Researcher: The target is a thiamine-binding protein domain-containing protein from Acidaminobacter: MSSMGKAAGLVGAQVIFTPVQTSDVEAAVESALKVIHEFPLSIETNAMATLIRGDLETILDMVSALYKAMDSQGVFTLDIRLSNTCGI

The starting nanobody is: QVQLQESGGGLVQSGGSLRLSCAASRNISNFHGMGWYRQAPGNQRELVASILGRSYKTYVDSVKGRFTISRDIAENTVYLQMNSLNPEDTAVYYCKGRALEGYEAVDYWGKGTQVTVSS

Here is the predicted structure of the unmutated complex.
Amino acid sequence: MSSMGKAAGLVGAQVIFTPVQTSDVEAAVESALKVIHEFPLSIETNAMATLIRGDLETILDMVSALYKAMDSQGVFTLDIRLSNTCGI
Amino acid sequence: QVQLQESGGGLVQSGGSLRLSCAASRNISNFHGMGWYRQAPGNQRELVASILGRSYKTYVDSVKGRFTISRDIAENTVYLQMNSLNPEDTAVYYCKGRALEGYEAVDYWGKGTQVTVSS
Repeated sequence: MSSMGKAAGLVGAQVIFTPVQTSDVEAAVESALKVIHEFPLSIETNAMATLIRGDLETILDMVSALYKAMDSQGVFTLDIRLSNTCGI
Repeated sequence: QVQLQESGGGLVQSGGSLRLSCAASRNISNFHGMGWYRQAPGNQRELVASILGRSYKTYVDSVKGRFTISRDIAENTVYLQMNSLNPEDTAVYYCKGRALEGYEAVDYWGKGTQVTVSS
């Protein structure tokens, strides 16, 4: 069994990046995913969301970097749900 | 127009220290990755240190414990503090910034600054 159960500093995050008013929706989403994947986090993407596990400070670094990178490119909404329930 | 300009290179004796600076013409918080690379004569350009986002730092093994990368938003500058220099650190050092242009990742490079470490 994994040692990845609830431990100090282990955080789950659900990330939903939604481009708005852009003709390049696929490019925007693909670009956002590539930025997310540059960070040393456990990342799983499905049709509904990107699911992330890792260190809280690294997740917050990623969110800040993602927002700033995409802010220079276009209009979007970004939904982030953080939890400490990893392993329920 | 994005420009990166390195400064702080020079000649230093073995065991000495230098601090490299990379000034950017664009807000450095718009770069989701920044770093320092070096190239010695006859070699390929190699990563020395990088900073991803705000604070995630990576170093090549040969400089761990001796070099520190940092960024200063107020000065819009990325630094490389180089301590305990040895002749093998002699190279041209380049600043790199990675940002998005039209939803594509693009690397921007400075012109480089020479660091020469004498024995």

Every structure and outcome here is a computed prediction, with nothing measured in a laboratory.

Numbering sequentially along each chain, what does Arg54Ile/Tyr56Phe do in the nanobody's CDR2?

Modeller: It is predicted to be harmless, ranking about level with the start, which remains the incumbent. Ile54 gives up arginine's salt bridge to target Asp61, while Phe56 rests against target Pro40 as tyrosine does. The salt bridge and the tyrosine hydroxyl both seem dispensable, although new contacts elsewhere may compensate.

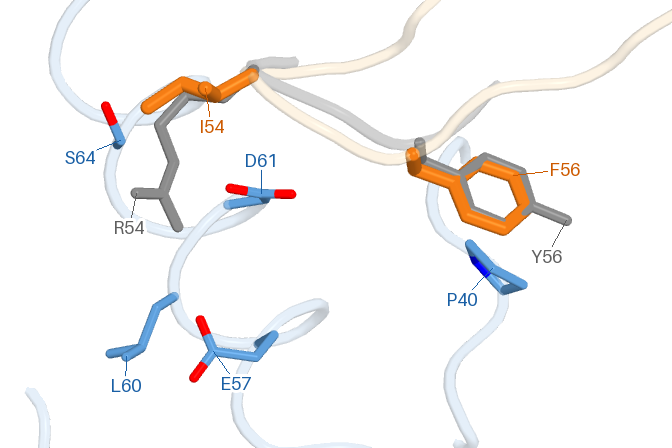
Arg54Ile/Tyr56Phe near target Pro40, Asp61 and Ser64, with old side chains gray, new ones orange and target residues blue. Each close-up shows one of several predicted models, with close polar atoms joined by dashes; some don't hold up in repeat predictions, and the text doesn't count them.

Researcher: What about His32Arg/Leu52Trp, in CDR1 and CDR2?

Modeller: This mutant ranks far worse, with no reliable placement on the target. In the incumbent, His32 lies against target Val35 and hydrogen-bonds to Glu38, and Leu52 meets target Phe39. Both replacements are larger, so crowding is plausible.

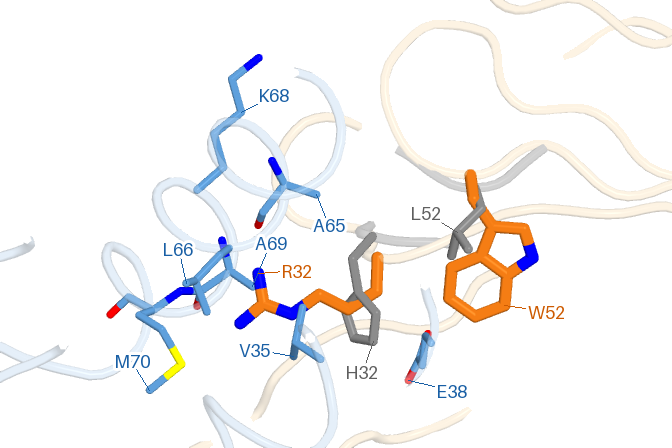
His32Arg/Leu52Trp overlaid on the incumbent's pose, near target Val35, Glu38 and Ala69.

Researcher: And Arg26Lys/Leu52Tyr/Leu100His?

Modeller: Predicted affinity decreases sharply, and the docking becomes uncertain. Arg26 has no lasting target contact, making the leucines likelier causes. Leu100, in CDR3, sits against target Val35, Ala69 and Gln73, a largely nonpolar patch that may suit histidine poorly. Tyrosine also adds bulk at 52.

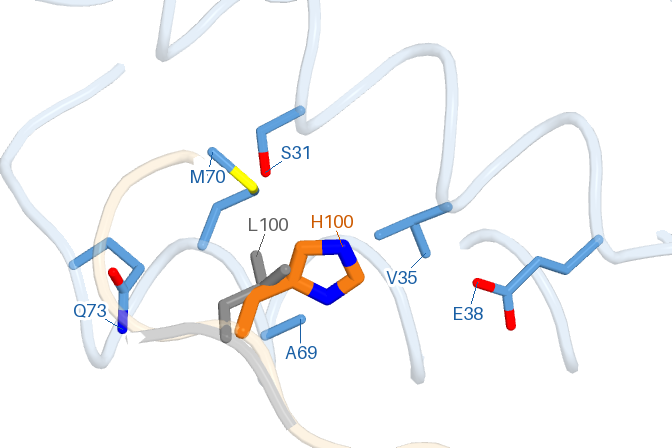
Leu100His overlaid on the incumbent's pose, near target Val35, Ala69 and Gln73.

Researcher: How does Leu52Ser/Leu100Ile fare?

Modeller: It is a much poorer predicted binder, without a dependable pose. Serine offers little nonpolar surface to target Phe39, whereas isoleucine keeps leucine's size and greasiness. That makes Ser52 my suspect, though the edits are not separated.

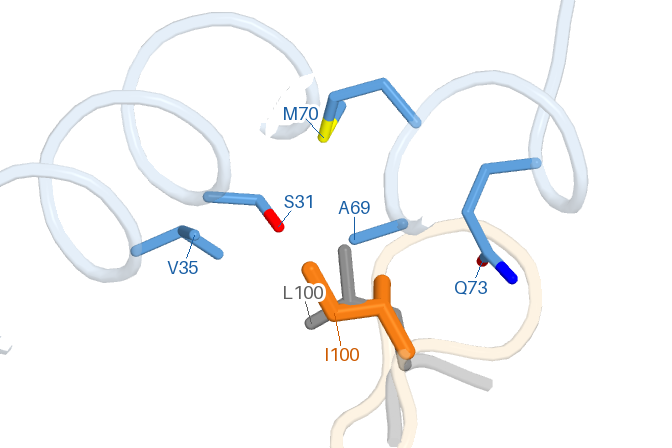
Leu100Ile overlaid on the incumbent's pose, near target Val35, Ala69 and Met70.

Researcher: What happens with Tyr56Pro/Leu100Ile/Glu101Tyr?

Modeller: It is predicted to be very harmful, and no convincing complex forms. Proline removes the aromatic ring that meets target Pro40 and constrains the CDR2 backbone. Glu101 only grazes target Gln73, but a tyrosine there needs more room. I cannot assign the loss to one edit.

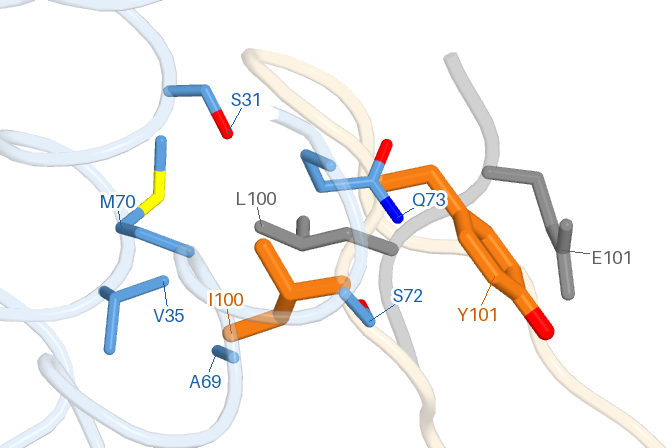
Leu100Ile/Glu101Tyr overlaid on the incumbent's pose, near target Val35, Ser72 and Gln73.

Researcher: What of Asn30Ser/Arg54Asn?

Modeller: It ranks better and becomes the incumbent. Ser30 brushes target Ala69, where asparagine has no steady contact, and Asn54 trades the salt bridge for a light touch on target Asp61 and Ser64. In CDR3, Leu100 gains contact with target Ser31, while Tyr103 loses a hydrogen bond to Ser31 and gains one to Gln73's backbone. The edited residues' faint contacts hardly explain the gain; the loops may simply settle better.

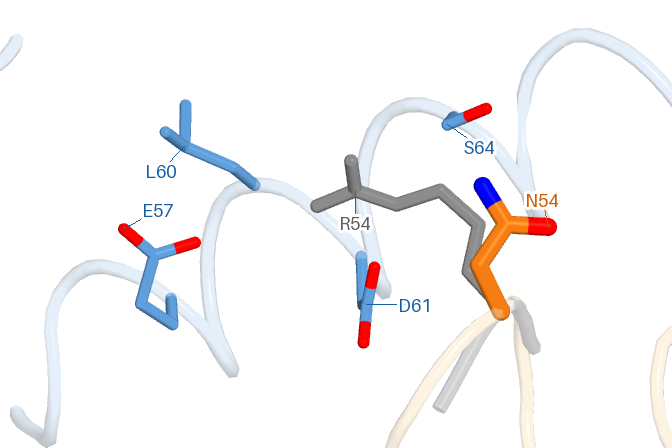
Arg54Asn near target Glu57, Asp61 and Ser64.

Researcher: On that background, what does Leu52Gly/Tyr56Phe do?

Modeller: It is expected to reduce affinity greatly, leaving the binding mode unresolved. Glycine removes the side chain lying against target Glu38 and Phe39 and makes the loop more flexible. Since Phe56 is tolerated in an earlier mutant, Gly52 is the likelier cause.

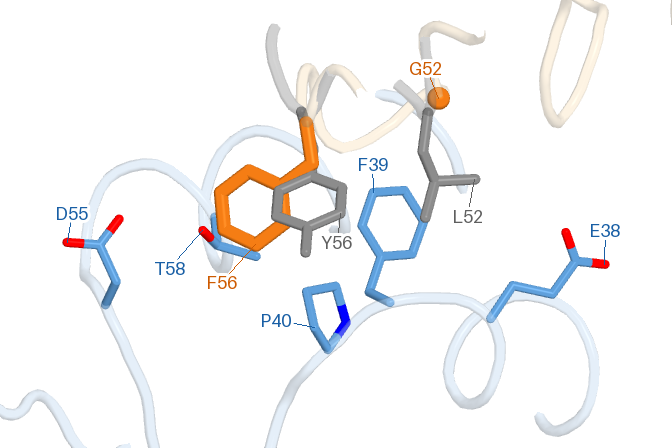
Leu52Gly/Tyr56Phe overlaid on the incumbent's pose, near target Glu38, Phe39 and Pro40.

Researcher: And Asn54Arg/Glu101Arg?

Modeller: Predicted affinity decreases. The restored Arg54 sits near target Lys68, a like charge, without recovering its salt bridge, and Arg101 finds no regular partner. Leu100 also loses its backbone hydrogen bond to target Gln73, and Tyr103 leaves target Asp24 and Met70. Repulsion and a shifted CDR3 may both contribute.

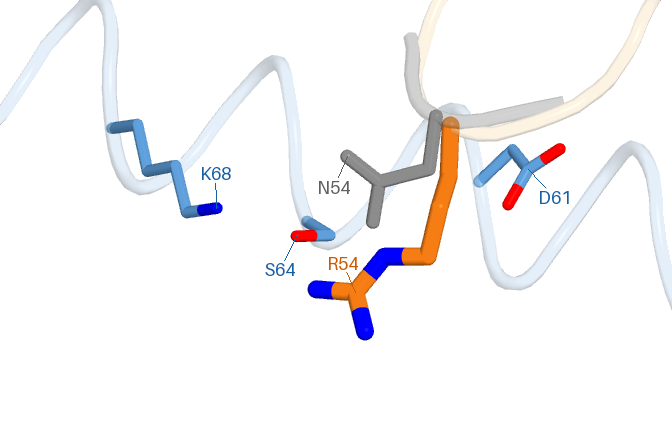
Asn54Arg near target Asp61, Ser64 and Lys68.

Researcher: How about Tyr56Val/Leu100Phe?

Modeller: This is a poorer predicted binder. Val56 keeps target Pro40 and adds Phe39, and Phe100 keeps most of leucine's contacts, apart from target Ala69. However, His32 comes off target Val35, and Tyr103 off target Asp24 and Met70. The larger ring at 100 may be displacing its neighbors.

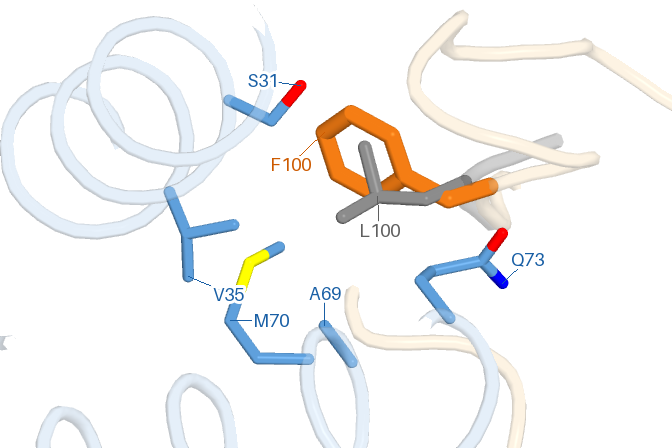
Leu100Phe near target Ser31, Val35, Ala69 and Met70.

Researcher: What comes of Ser55Ile/Tyr56Trp?

Modeller: The mutant ranks far worse and has no trustworthy pose. Ser55 hydrogen-bonds to target Asp61 through both backbone and side chain. Isoleucine, branched next to the backbone, might disturb that geometry, or tryptophan might be too broad for the spot at target Pro40.

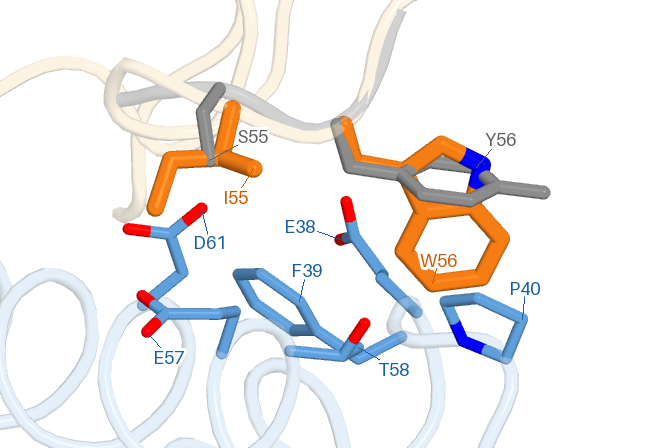
Ser55Ile/Tyr56Trp overlaid on the incumbent's pose, near target Phe39, Pro40 and Asp61.

Researcher: And Gly53Asn/Leu100Tyr?

Modeller: It is predicted to be strongly harmful, with no settled orientation. Gly53 lies just within reach of target Phe39 and Ala65, perhaps leaving little room for a side chain. Tyr100 brings a bulky ring and a hydroxyl to leucine's site at target Val35. Either could spoil the fit.

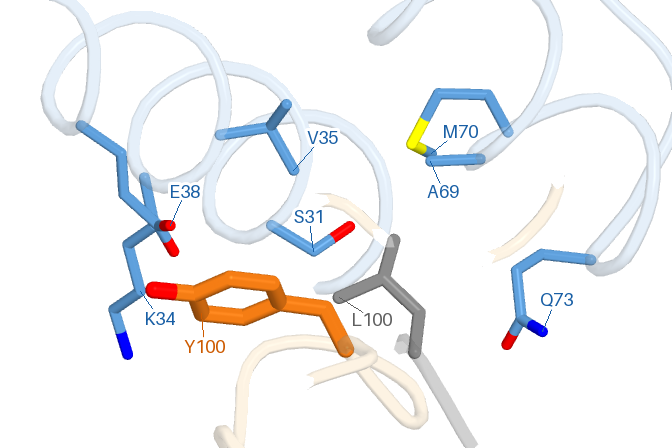
Leu100Tyr overlaid on the incumbent's pose, near target Ser31, Val35 and Ala69.

Researcher: What about Ser29Arg/Leu52Asn/Leu100Tyr?

Modeller: Predicted affinity decreases steeply, and the complex is poorly defined. Ser29 lies against target Lys68, so arginine could be repelled. Asn52 puts a polar amide beside target Phe39, and Tyr100 again replaces a compact aliphatic contact with a ring.

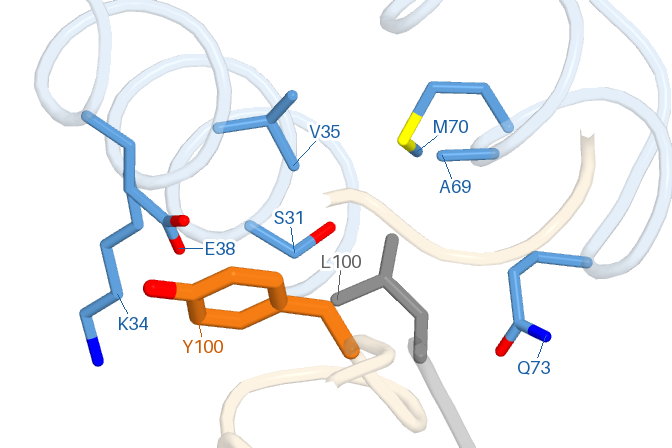
Leu100Tyr overlaid on the incumbent's pose, near target Val35, Met70 and Gln73.

Researcher: How does Leu52Val/Ser55Ala/Tyr103Asp do?

Modeller: It is a far poorer predicted binder that cannot be placed with confidence. Tyr103 spreads across target Asp24, Ala27, Ala28, Ser31, Met70 and Gln73. Aspartate would abandon much of that surface and bring negative charge near Asp24, so I suspect it most. Ala55 also loses the hydroxyl that bonds to target Asp61, and Val52 shortens a nonpolar side chain.

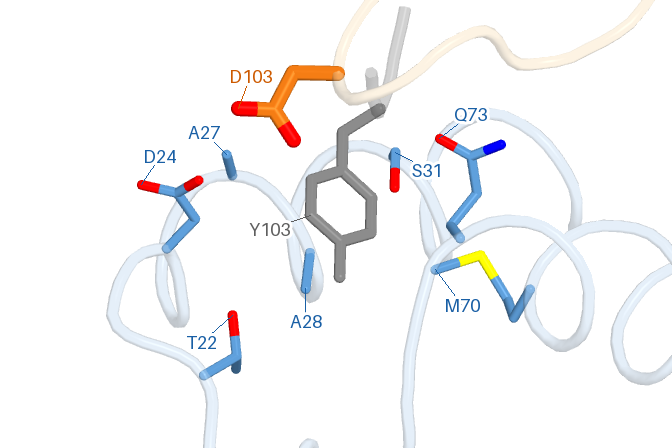
Tyr103Asp overlaid on the incumbent's pose, near target Asp24, Ala27, Ala28 and Met70.

Researcher: And Leu52Val/Ala105Gln?

Modeller: This is expected to enhance affinity, and it takes over as the incumbent. Val52 retains leucine's contacts with target Glu38 and Phe39, so a smaller aliphatic group appears sufficient. Gln105, in CDR3, reaches target Lys34, where alanine has no sustained contact, and Ser30 gains target Lys68. His32 loses its hydrogen bond to target Glu38 and Tyr103 its contact with target Asp24, so neither looks essential. Either edit could supply the gain.

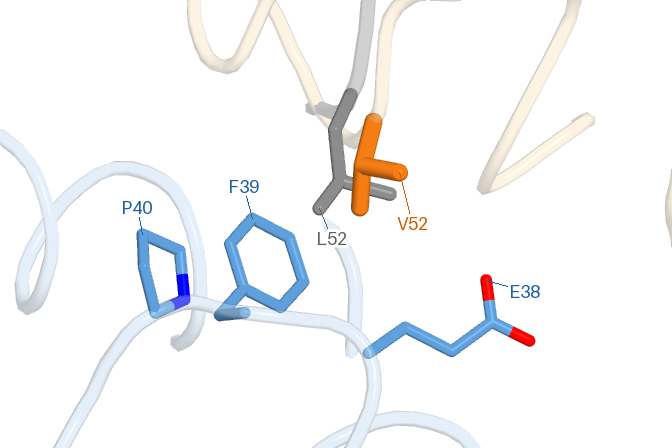
Leu52Val near target Glu38, Phe39 and Pro40.

Researcher: What does Ser55Leu/Leu100Ile/Tyr103Phe do from there?

Modeller: Predicted affinity increases, making this the incumbent. Leu55 gives up serine's side-chain hydrogen bond but keeps the backbone one to target Asp61, and lies against Glu57 and Asp61. Ile100 exchanges target Ala69 for Met70 while keeping Ser31, Val35 and Gln73. Phe103 loses tyrosine's hydrogen bonds to target Gln73 but still covers Ala27, Ala28, Met70 and Gln73.

Together, the edits suggest that nonpolar fit can outweigh those hydrogen bonds. Ile100's presence here also points to its companion edits as the trouble in the earlier mutants containing it.

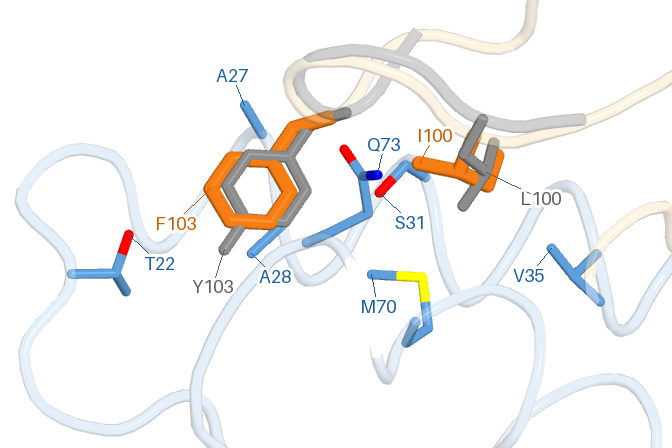
Leu100Ile/Tyr103Phe near target Ala27, Ala28, Val35, Met70 and Gln73.

Researcher: What about Arg98Tyr/Gly102Ile, both in CDR3?

Modeller: The mutant ranks far worse, with no credible docking. Tyrosine cannot replace Arg98's salt bridge to target Glu38. Gly102 hydrogen-bonds through its backbone to target Gln73, and isoleucine may prevent the loop shape that allows this. Their separate costs are unknown.

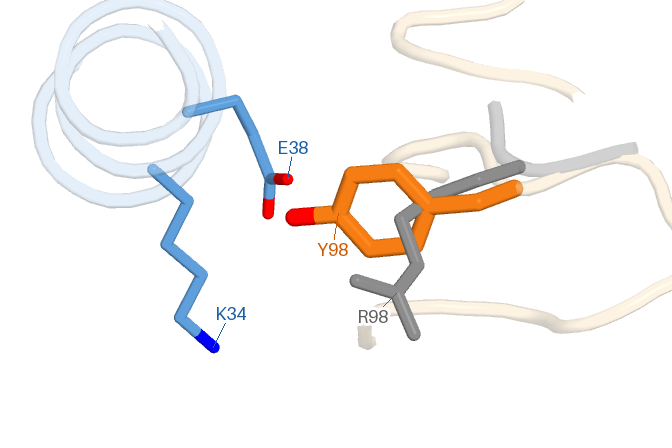
Arg98Tyr overlaid on the incumbent's pose, near target Lys34 and Glu38.

Researcher: And Ser30Leu/Glu101Asn/Gln105Asp?

Modeller: It is expected to reduce affinity substantially, and the incumbent stays. Leu30 makes fuller contact with target Lys68 than serine does, Asn101 skims target Gln73 as glutamate does, and Phe103 gains backbone hydrogen bonds. But Asp105 loses glutamine's contact with target Lys34 and lies near Glu38. Repulsion between those acids is the most apparent explanation, though it is not isolated.

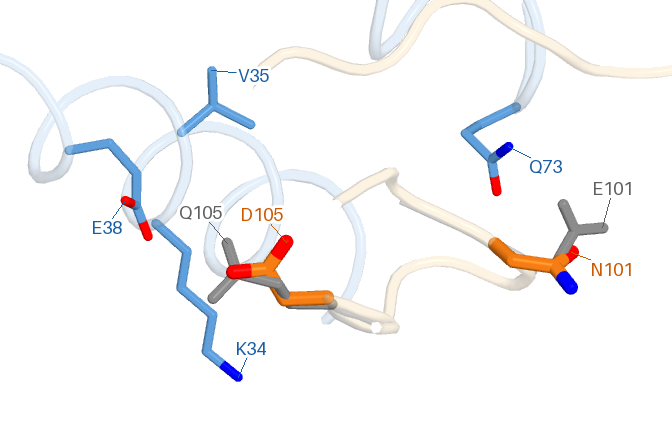
Glu101Asn/Gln105Asp near target Lys34, Glu38 and Gln73.

Researcher: Which design ranks best overall?

Modeller: The one carrying Asn30Ser/Leu52Val/Arg54Asn/Ser55Leu/Leu100Ile/Tyr103Phe/Ala105Gln. It ranks far better than the start and has a confidently predicted interface. Its sequence is: QVQLQESGGGLVQSGGSLRLSCAASRNISSFHGMGWYRQAPGNQRELVASIVGNLYKTYVDSVKGRFTISRDIAENTVYLQMNSLNPEDTAVYYCKGRAIEGFEQVDYWGKGTQVTVSS

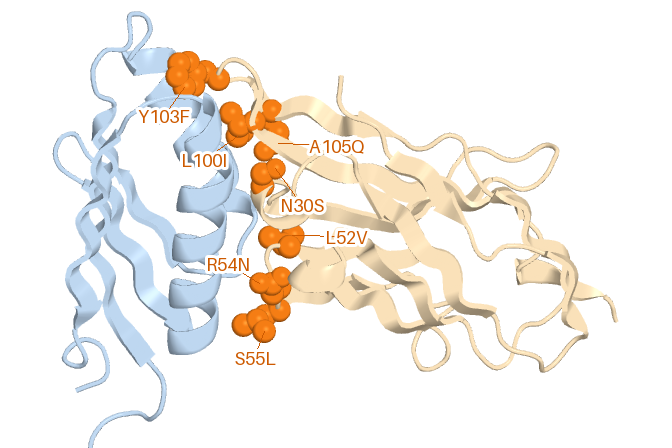
The whole final complex, with the target pale blue, the binder pale orange and side chains that differ from the start as orange spheres.

Researcher: What does this target want from a binder?

Modeller: The predictions favor nonpolar CDR3 side chains against its helices: isoleucine or leucine at binder position 100, by target Val35, and an aromatic ring at 103, over target Ala27, Ala28 and Met70. Around these, they favor keeping Arg98 paired with target Glu38, Gly102 bonded to target Gln73, His32 against target Val35, and a neutral Gln105 reaching target Lys34.

In CDR2, they favor valine or leucine at 52, against target Phe39, and tyrosine or phenylalanine at 56, against target Pro40. Asn54 and Leu55 hold target Asp61 through backbone hydrogen bonds, without needing a salt bridge.

They disfavor rings at 100, aromatic or polar residues or glycine at 52, aspartate at 103 or 105, and positive charge near target Lys68. Because every mutant combines edits, these preferences are inferred from combinations rather than established position by position.